# Side-chain replacements in a minibinder against FAM136A

The target is protein FAM136A from Drosophilinae.

Target sequence: MNDSPSLDEQRERIDNAMINVIDDLDREHLRKLQLKMHACASSCCSNPDANADAVQRCVDRCQIPLTRARCYVQQELSEFESQLERCMHTCRLHEEVNNKCDEYNLERCSLECVDKHVALLPEMLRAMRAALEKGL

Starting binder: MTAEERRRRYFEEVEEEVYKRLPKFSPDLQAEILEIAEELKESGNIELLDRLEGYLMMASDDDDDGDDRIRRILILLRFLLPPQ

Computed backbone of the complex, before any changes:
Amino acid sequence: MNDSPSLDEQRERIDNAMINVIDDLDREHLRKLQLKMHACASSCCSNPDANADAVQRCVDRCQIPLTRARCYVQQELSEFESQLERCMHTCRLHEEVNNKCDEYNLERCSLECVDKHVALLPEMLRAMRAALEKGL
Amino acid sequence: MTAEERRRRYFEEVEEEVYKRLPKFSPDLQAEILEIAEELKESGNIELLDRLEGYLMMASDDDDDGDDRIRRILILLRFLLPPQ
Repeated sequence: MNDSPSLDEQRERIDNAMINVIDDLDREHLRKLQLKMHACASSCCSNPDANADAVQRCVDRCQIPLTRARCYVQQELSEFESQLERCMHTCRLHEEVNNKCDEYNLERCSLECVDKHVALLPEMLRAMRAALEKGL
Repeated sequence: MTAEERRRRYFEEVEEEVYKRLPKFSPDLQAEILEIAEELKESGNIELLDRLEGYLMMASDDDDDGDDRIRRILILLRFLLPPQ
């Protein structure tokens, strides 16, 4: 992959911004759900009358709230990245239509895409926090 | 970009890092690490991700800050892999 240094920097900006969102959601919500999952599973294992199959089904059910929350976050991050990629794709198409084969111009358009979408993350994080607090 | 394309991109970075660090391990461990990486790519099994992360961190290069980059990618993969 022979990306220019500036494109590598923009990719890293996006990755870091997404990690910051994930880290905030983890500390505030997902880690608490993970704690509940483990406590629930421990309780499942404490029943001396349950056979092995019943214990496993109990443990599997404990995972549902965390699984649902992770899927929600995954969907939101996937949508964010898709919106960014459509922006970047438009930059490539715009360059082709205007016969601009200057990587400097593509680089500037790409930077604007990244700046614009990174700016959306605080509102996206706020919406995700609200959804997670409600329990989805 | 789909979740599959994002996973593919991040798996490519993990693969590069695996091959970079692989010589630090014995031949038997090298084979195991490569099998884990391939099975992880096919299955998305988070337990395999945890095992692979363990090996990568054991082979951390003291002179390279690349650990921060690979840790970030592993964090992203953890949230892109199906919990099942």

Every structure and binding outcome here comes from prediction, and none from measurement.

## 1. p.Ala3Leu and p.Arg6Lys

With p.Ala3Leu and p.Arg6Lys in the binder's first helix, predicted binding is essentially unchanged. Neither design can be placed reliably on the target, so the larger side chain at position 3 and the exchange of cations at position 6 cannot be tied to contacts. The starting binder remains the incumbent.

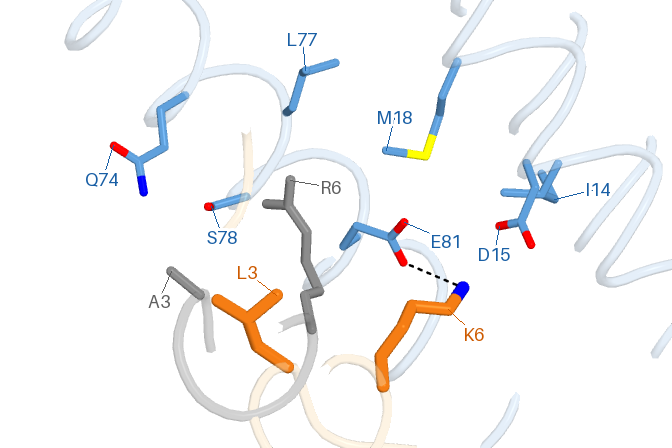
Binder replacements p.Ala3Leu and p.Arg6Lys with target residues including Gln74, Ser78 and Glu81; old side chains are gray, new ones orange and target residues blue. Only one of the repeated predictions is pictured each time, with dashes for its possible hydrogen bonds; the discussion ignores those that don't recur across predictions.

## 2. p.Arg72Thr

The p.Arg72Thr mutant is predicted to bind more weakly. A long cation in the binder's fourth helix becomes a short, neutral residue, but both poses are too uncertain to identify a lost interaction. Arg72 stays.

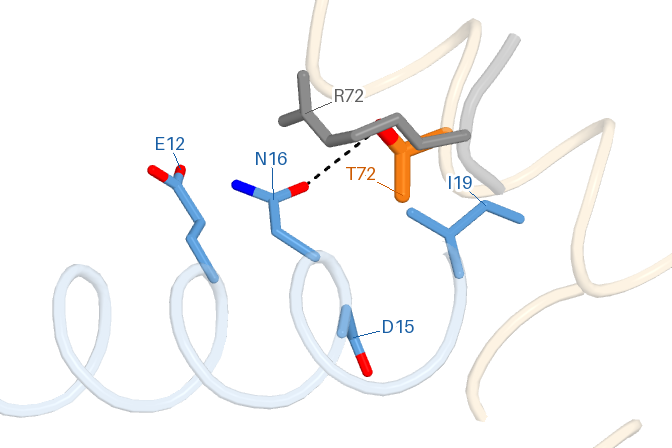
Binder p.Arg72Thr with target Glu12, Asp15, Asn16 and Ile19.

## 3. p.Arg9Gly and p.Ile75His

Combining p.Arg9Gly and p.Ile75His weakens predicted binding, and the pair is dropped. Glycine tends to destabilize helices, and histidine is more polar than isoleucine. Either could matter, but there is no dependable pose to consult.

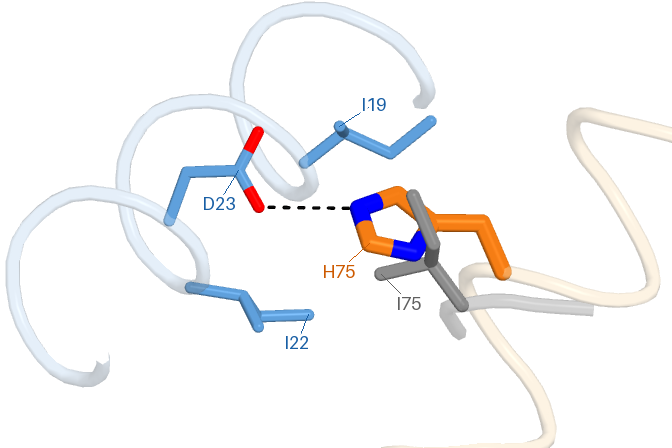
Binder p.Ile75His with target Ile19, Ile22 and Asp23.

## 4. p.Ala31Arg

The p.Ala31Arg mutant is predicted to bind about as tightly as the incumbent. Adding a positive charge to the binder's second helix leaves the pose unresolved, and the replacement is not kept.

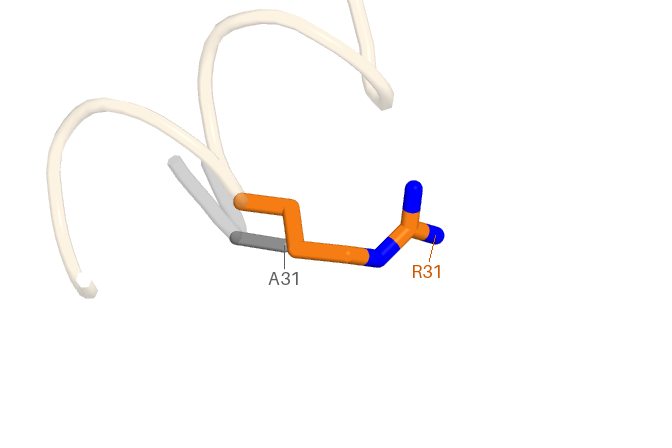
Binder p.Ala31Arg, with no target residue close enough to draw.

## 5. p.Arg72Glu and p.Leu76Ile

Together, p.Arg72Glu and p.Leu76Ile give weaker predicted binding. One reverses a charge in the binder's fourth helix, and the other introduces branching next to its backbone. Contacts remain uncertain, although the result agrees with mutant 2 in suggesting that Arg72 is useful. The incumbent stands.

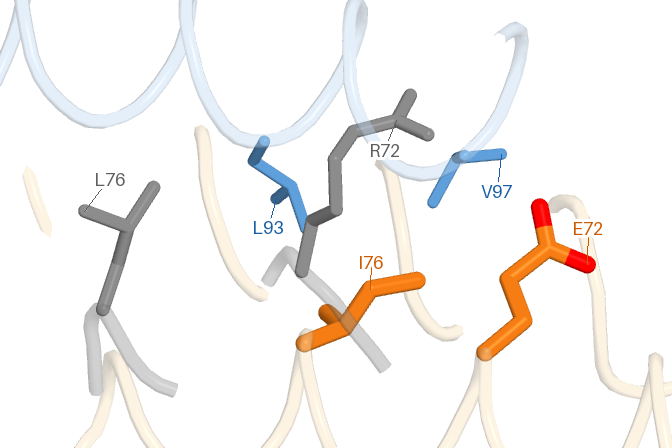
Binder p.Arg72Glu and p.Leu76Ile with target Leu93 and Val97, the old binder laid onto the new pose.

## 6. p.Leu76Phe and p.Leu81Phe

The mutant carrying p.Leu76Phe and p.Leu81Phe is predicted to bind more weakly. Both the binder's fourth helix and the following loop gain an aromatic ring, but without a trustworthy pose, crowding is only a guess. Both leucines stay.

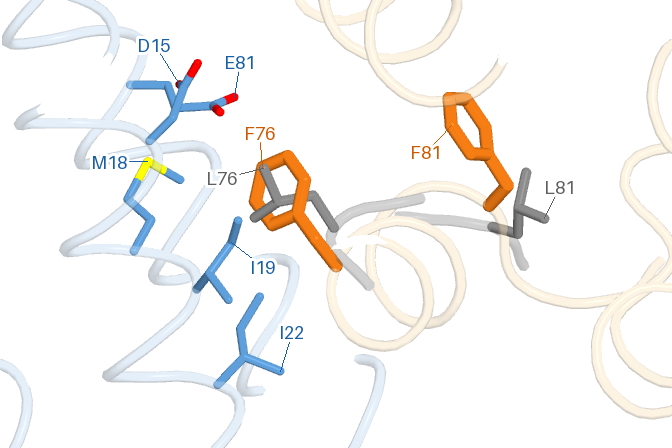
Binder p.Leu76Phe and p.Leu81Phe with target residues including Met18, Ile19 and Ile22.

## 7. p.Phe79Val

With p.Phe79Val, the binder is predicted to bind more weakly. Valine offers much less nonpolar surface than phenylalanine, which may explain the decline, though neither pose is settled enough to show it. Phe79 stays in the fourth helix.

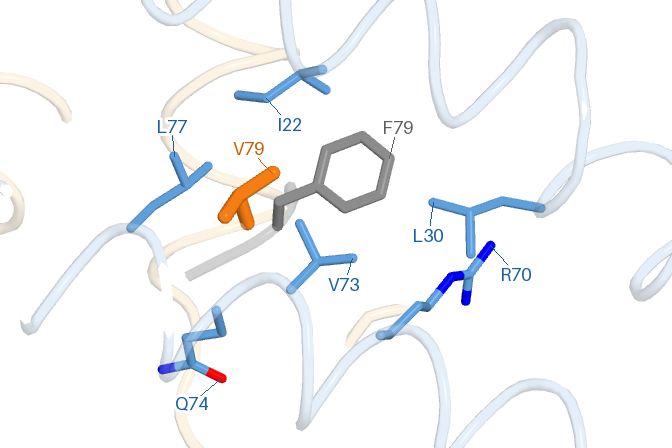
Binder p.Phe79Val with target residues including Ile22, Leu30, Val73 and Leu77.

## 8. p.Tyr10Arg

The p.Tyr10Arg mutant is predicted to bind far more tightly. Where the tyrosine design had no reliable placement, Arg10 in the binder's first helix now forms a salt bridge with target Glu81. It also lies near target Arg11, but attraction to the acidic surface appears to outweigh that repulsion. This mutant becomes the incumbent.

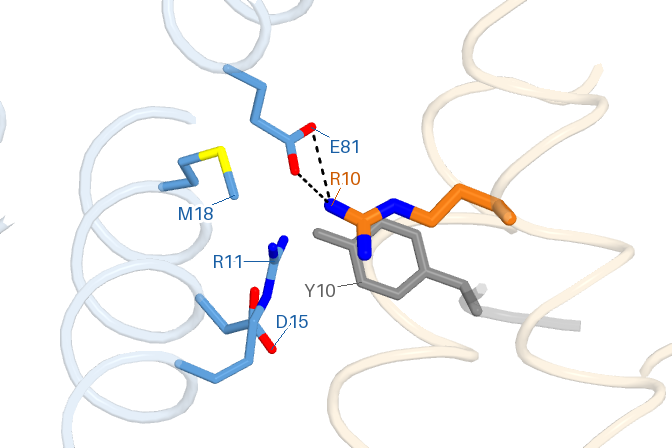
Binder p.Tyr10Arg with target Arg11, Asp15, Met18 and Glu81.

## 9. p.Ala3Pro and p.Arg69Tyr

Adding p.Ala3Pro and p.Arg69Tyr tightens predicted binding. Binder Ala3 rested against target Gln74, while Pro3 reaches Gln75 as well, and proline is usually tolerated near the start of a helix. Binder Arg69 grazed target Arg11, whereas Tyr69 makes no lasting contact.

Elsewhere, binder Arg6 gains a hydrogen bond to target Ser78, and the backbone of binder Thr2 loses one. Broader packing or removal of a like charge could each help, and this mutant cannot separate them. Both replacements are carried forward.

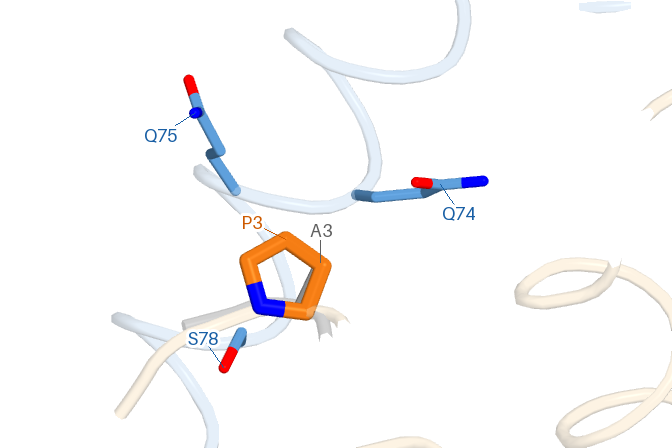
Binder p.Ala3Pro with target Gln74, Gln75 and Ser78.

## 10. p.Arg9Lys and p.Phe79Leu

Predicted binding is far weaker with p.Arg9Lys and p.Phe79Leu. In the incumbent, binder Arg9 pairs with target Glu85. Binder Phe79 nestles against target Ile22, Leu30, Arg70, Val73 and Gln74, and its backbone hydrogen-bonds to Arg70 and Gln74.

The mutant has no dependable pose and is discarded. Leucine may fill this largely hydrophobic site poorly, in keeping with the valine result, but the lysine could also contribute.

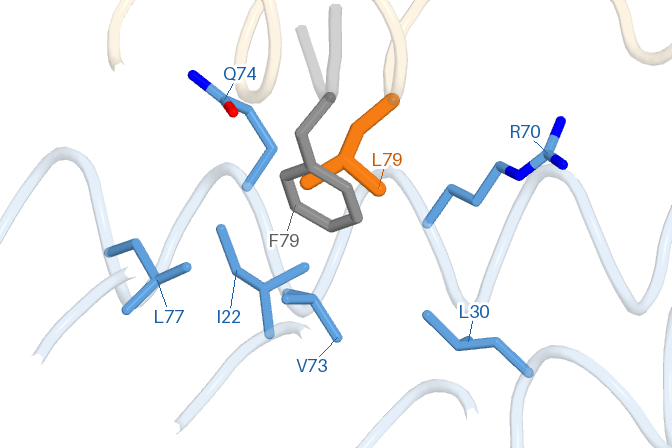
Binder p.Phe79Leu with target residues including Ile22, Leu30, Arg70 and Val73.

## 11. p.Arg6Phe and p.Pro82Gln

The mutant with p.Arg6Phe and p.Pro82Gln is predicted to bind more weakly. Binder Arg6 made hydrogen bonds to target Ser78 and Ser82 and salt bridges to Glu81 and Glu85. Phe6 trades these for packing against target Met18 and Leu77, while still touching Ser78 and Glu81.

In the binder's terminal loop, Pro82 only brushed target Arg70. Gln82 packs against it and forms a hydrogen bond, but the backbones of binder Phe79 and Leu81 lose their bonds to that arginine. Either exchange could be costly, and the incumbent stands.

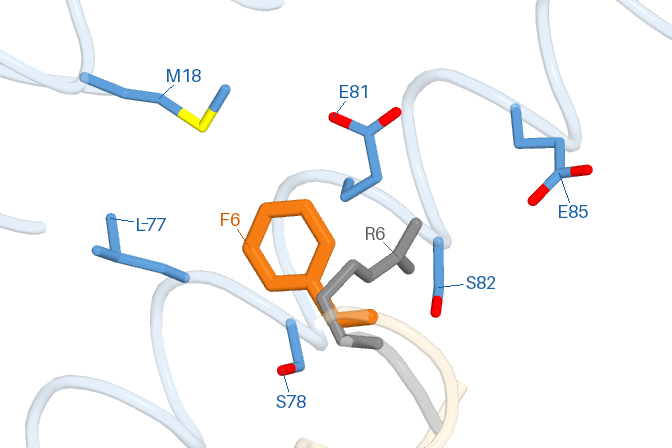
Binder p.Arg6Phe with target residues including Met18, Leu77, Glu81 and Glu85.

## 12. p.Arg10Tyr and p.Tyr69Arg

The reversions p.Arg10Tyr and p.Tyr69Arg make predicted binding much weaker. Binder Tyr10 touches and hydrogen-bonds to target Asp15, but the salt bridge to Glu81 is gone. Neither residue at binder position 69 holds a stable contact.

The pose shifts, taking binder Pro3 off target Gln74 and Gln75 and bringing binder Arg9 near the like-charged target Arg11. Given mutant 8, losing Arg10 is the likelier cause. Neither reversion is kept.

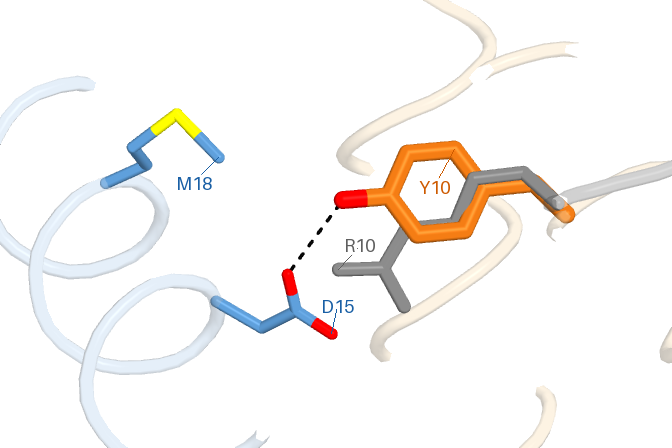
Binder p.Arg10Tyr with target Asp15 and Met18, the old binder laid onto the new pose.

## 13. p.Glu13Asp and p.Leu81Phe

Carrying p.Glu13Asp and p.Leu81Phe, the binder is predicted to bind far more weakly. In the incumbent, binder Glu13 forms a salt bridge with target Arg11, and the backbone of binder Leu81 bonds to target Arg70. The mutant cannot be placed with confidence. The shorter aspartate may fall short of its partner, or the ring may disturb the loop. Both are dropped.

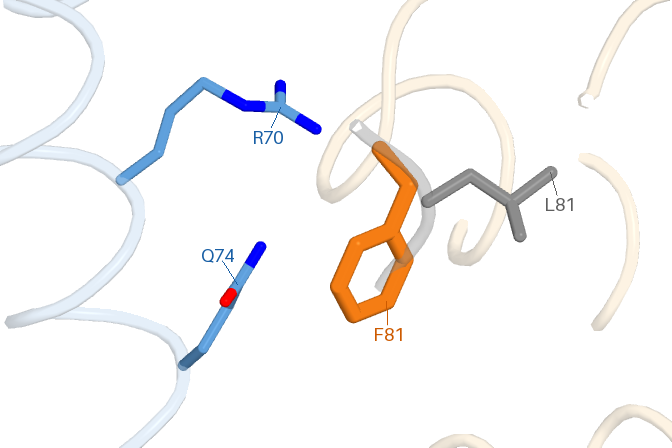
Binder p.Leu81Phe with target Arg70 and Gln74, the mutant laid onto the earlier design's pose.

## 14. p.Arg6Phe and p.Lys20Arg

Pairing p.Arg6Phe with p.Lys20Arg yields a mutant predicted to bind more tightly. Binder Phe6 again exchanges the arginine's polar network for packing against target Met18, Leu77, Ser78 and Glu81. Binder position 20, also in the first helix, has no persistent target contact before or after.

Binder Met1 now lies against target Glu81, and its backbone bond moves from Ser78 to Ser82, while binder Pro3 gains contact with Ser78. Binder Arg10 loses its bridge to target Glu81, and binder Leu81 its bond to Arg70.

Covering hydrophobic surface with Phe6 plausibly drives the gain, which would implicate Gln82 in mutant 11, but an indirect effect of Arg20 cannot be excluded. This mutant becomes the incumbent.

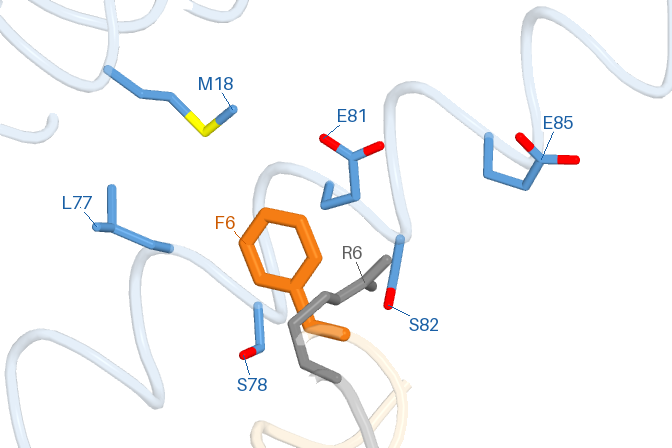
Binder p.Arg6Phe with target residues including Met18, Leu77, Ser78 and Glu81.

## 15. p.Arg9Phe and p.Pro82Gln

A large drop in predicted binding follows p.Arg9Phe and p.Pro82Gln. Binder position 9 stays peripheral, with the arginine skimming target Glu85 and the phenylalanine skimming Arg11 and Glu81. Unlike Pro82, binder Gln82 engages target Arg70 through packing and a hydrogen bond, and binder Phe79 again loses its backbone bond there.

Target Gln74 loses its contact with binder Pro3 and its bond to Leu81, gaining a bond to Leu80. Proline may hold the loop in a useful shape, although a ring among charged residues could also hurt. The pair is discarded.

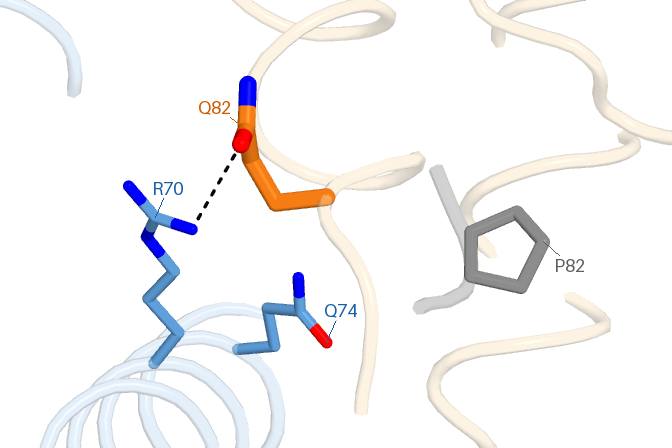
Binder p.Pro82Gln with target Arg70 and Gln74, the old binder laid onto the new pose.

## 16. p.Pro83Ala

The p.Pro83Ala replacement leaves predicted binding about the same. Binder Pro83 sits against target Thr67, which the smaller alanine only grazes, so this contact seems to add little. The incumbent is retained.

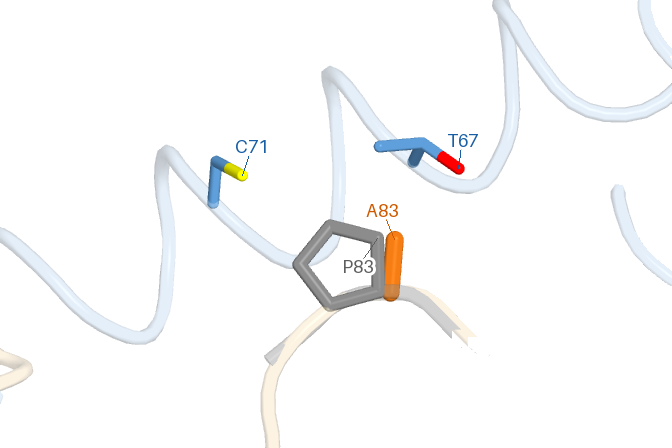
Binder p.Pro83Ala with target Thr67 and Cys71.

## The final design and what the target favors

Mutant 14 is the best design overall, carrying p.Ala3Pro, p.Arg6Phe, p.Tyr10Arg, p.Lys20Arg and p.Arg69Tyr. It is predicted to bind far more tightly than the starting binder, with a confidently modelled interface.

Final binder: MTPEEFRRRRFEEVEEEVYRRLPKFSPDLQAEILEIAEELKESGNIELLDRLEGYLMMASDDDDDGDDYIRRILILLRFLLPPQ

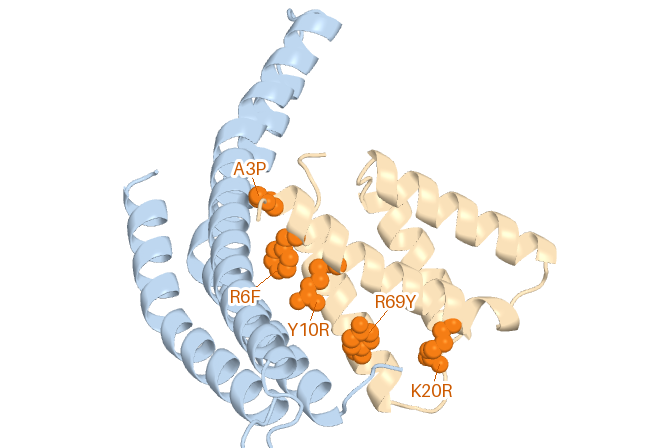
The whole final complex, with the target pale blue, the binder pale orange and side chains that differ from the start as orange spheres.

The predictions favor a hydrophobic center supplied by the binder's first and fourth helices. Phe79 covers target Ile22, Leu30, Val73 and Leu77, and Phe6 lies against target Met18 and Leu77. Binder Ile75 and Leu76 meet target Ile19, with Leu76 also reaching Met18.

Around that center, they favor arginines facing acidic residues. Binder Arg10, the clearest single gain, ends up paired with target Asp15, and binder Arg72 pairs with target Glu12. At the edges, binder Pro3 fits against target Gln74, Gln75 and Ser78, while the backbone of Phe79 and Leu81 bonds to target Gln74, and that of Phe79 to Arg70 as well.

The predictions argue against shrinking binder Phe79, removing the positive charge at position 72 or restoring tyrosine at position 10. Replacing Arg9, shortening Glu13, or introducing Phe81 or Gln82 also warrants caution, although each was tested only alongside another replacement.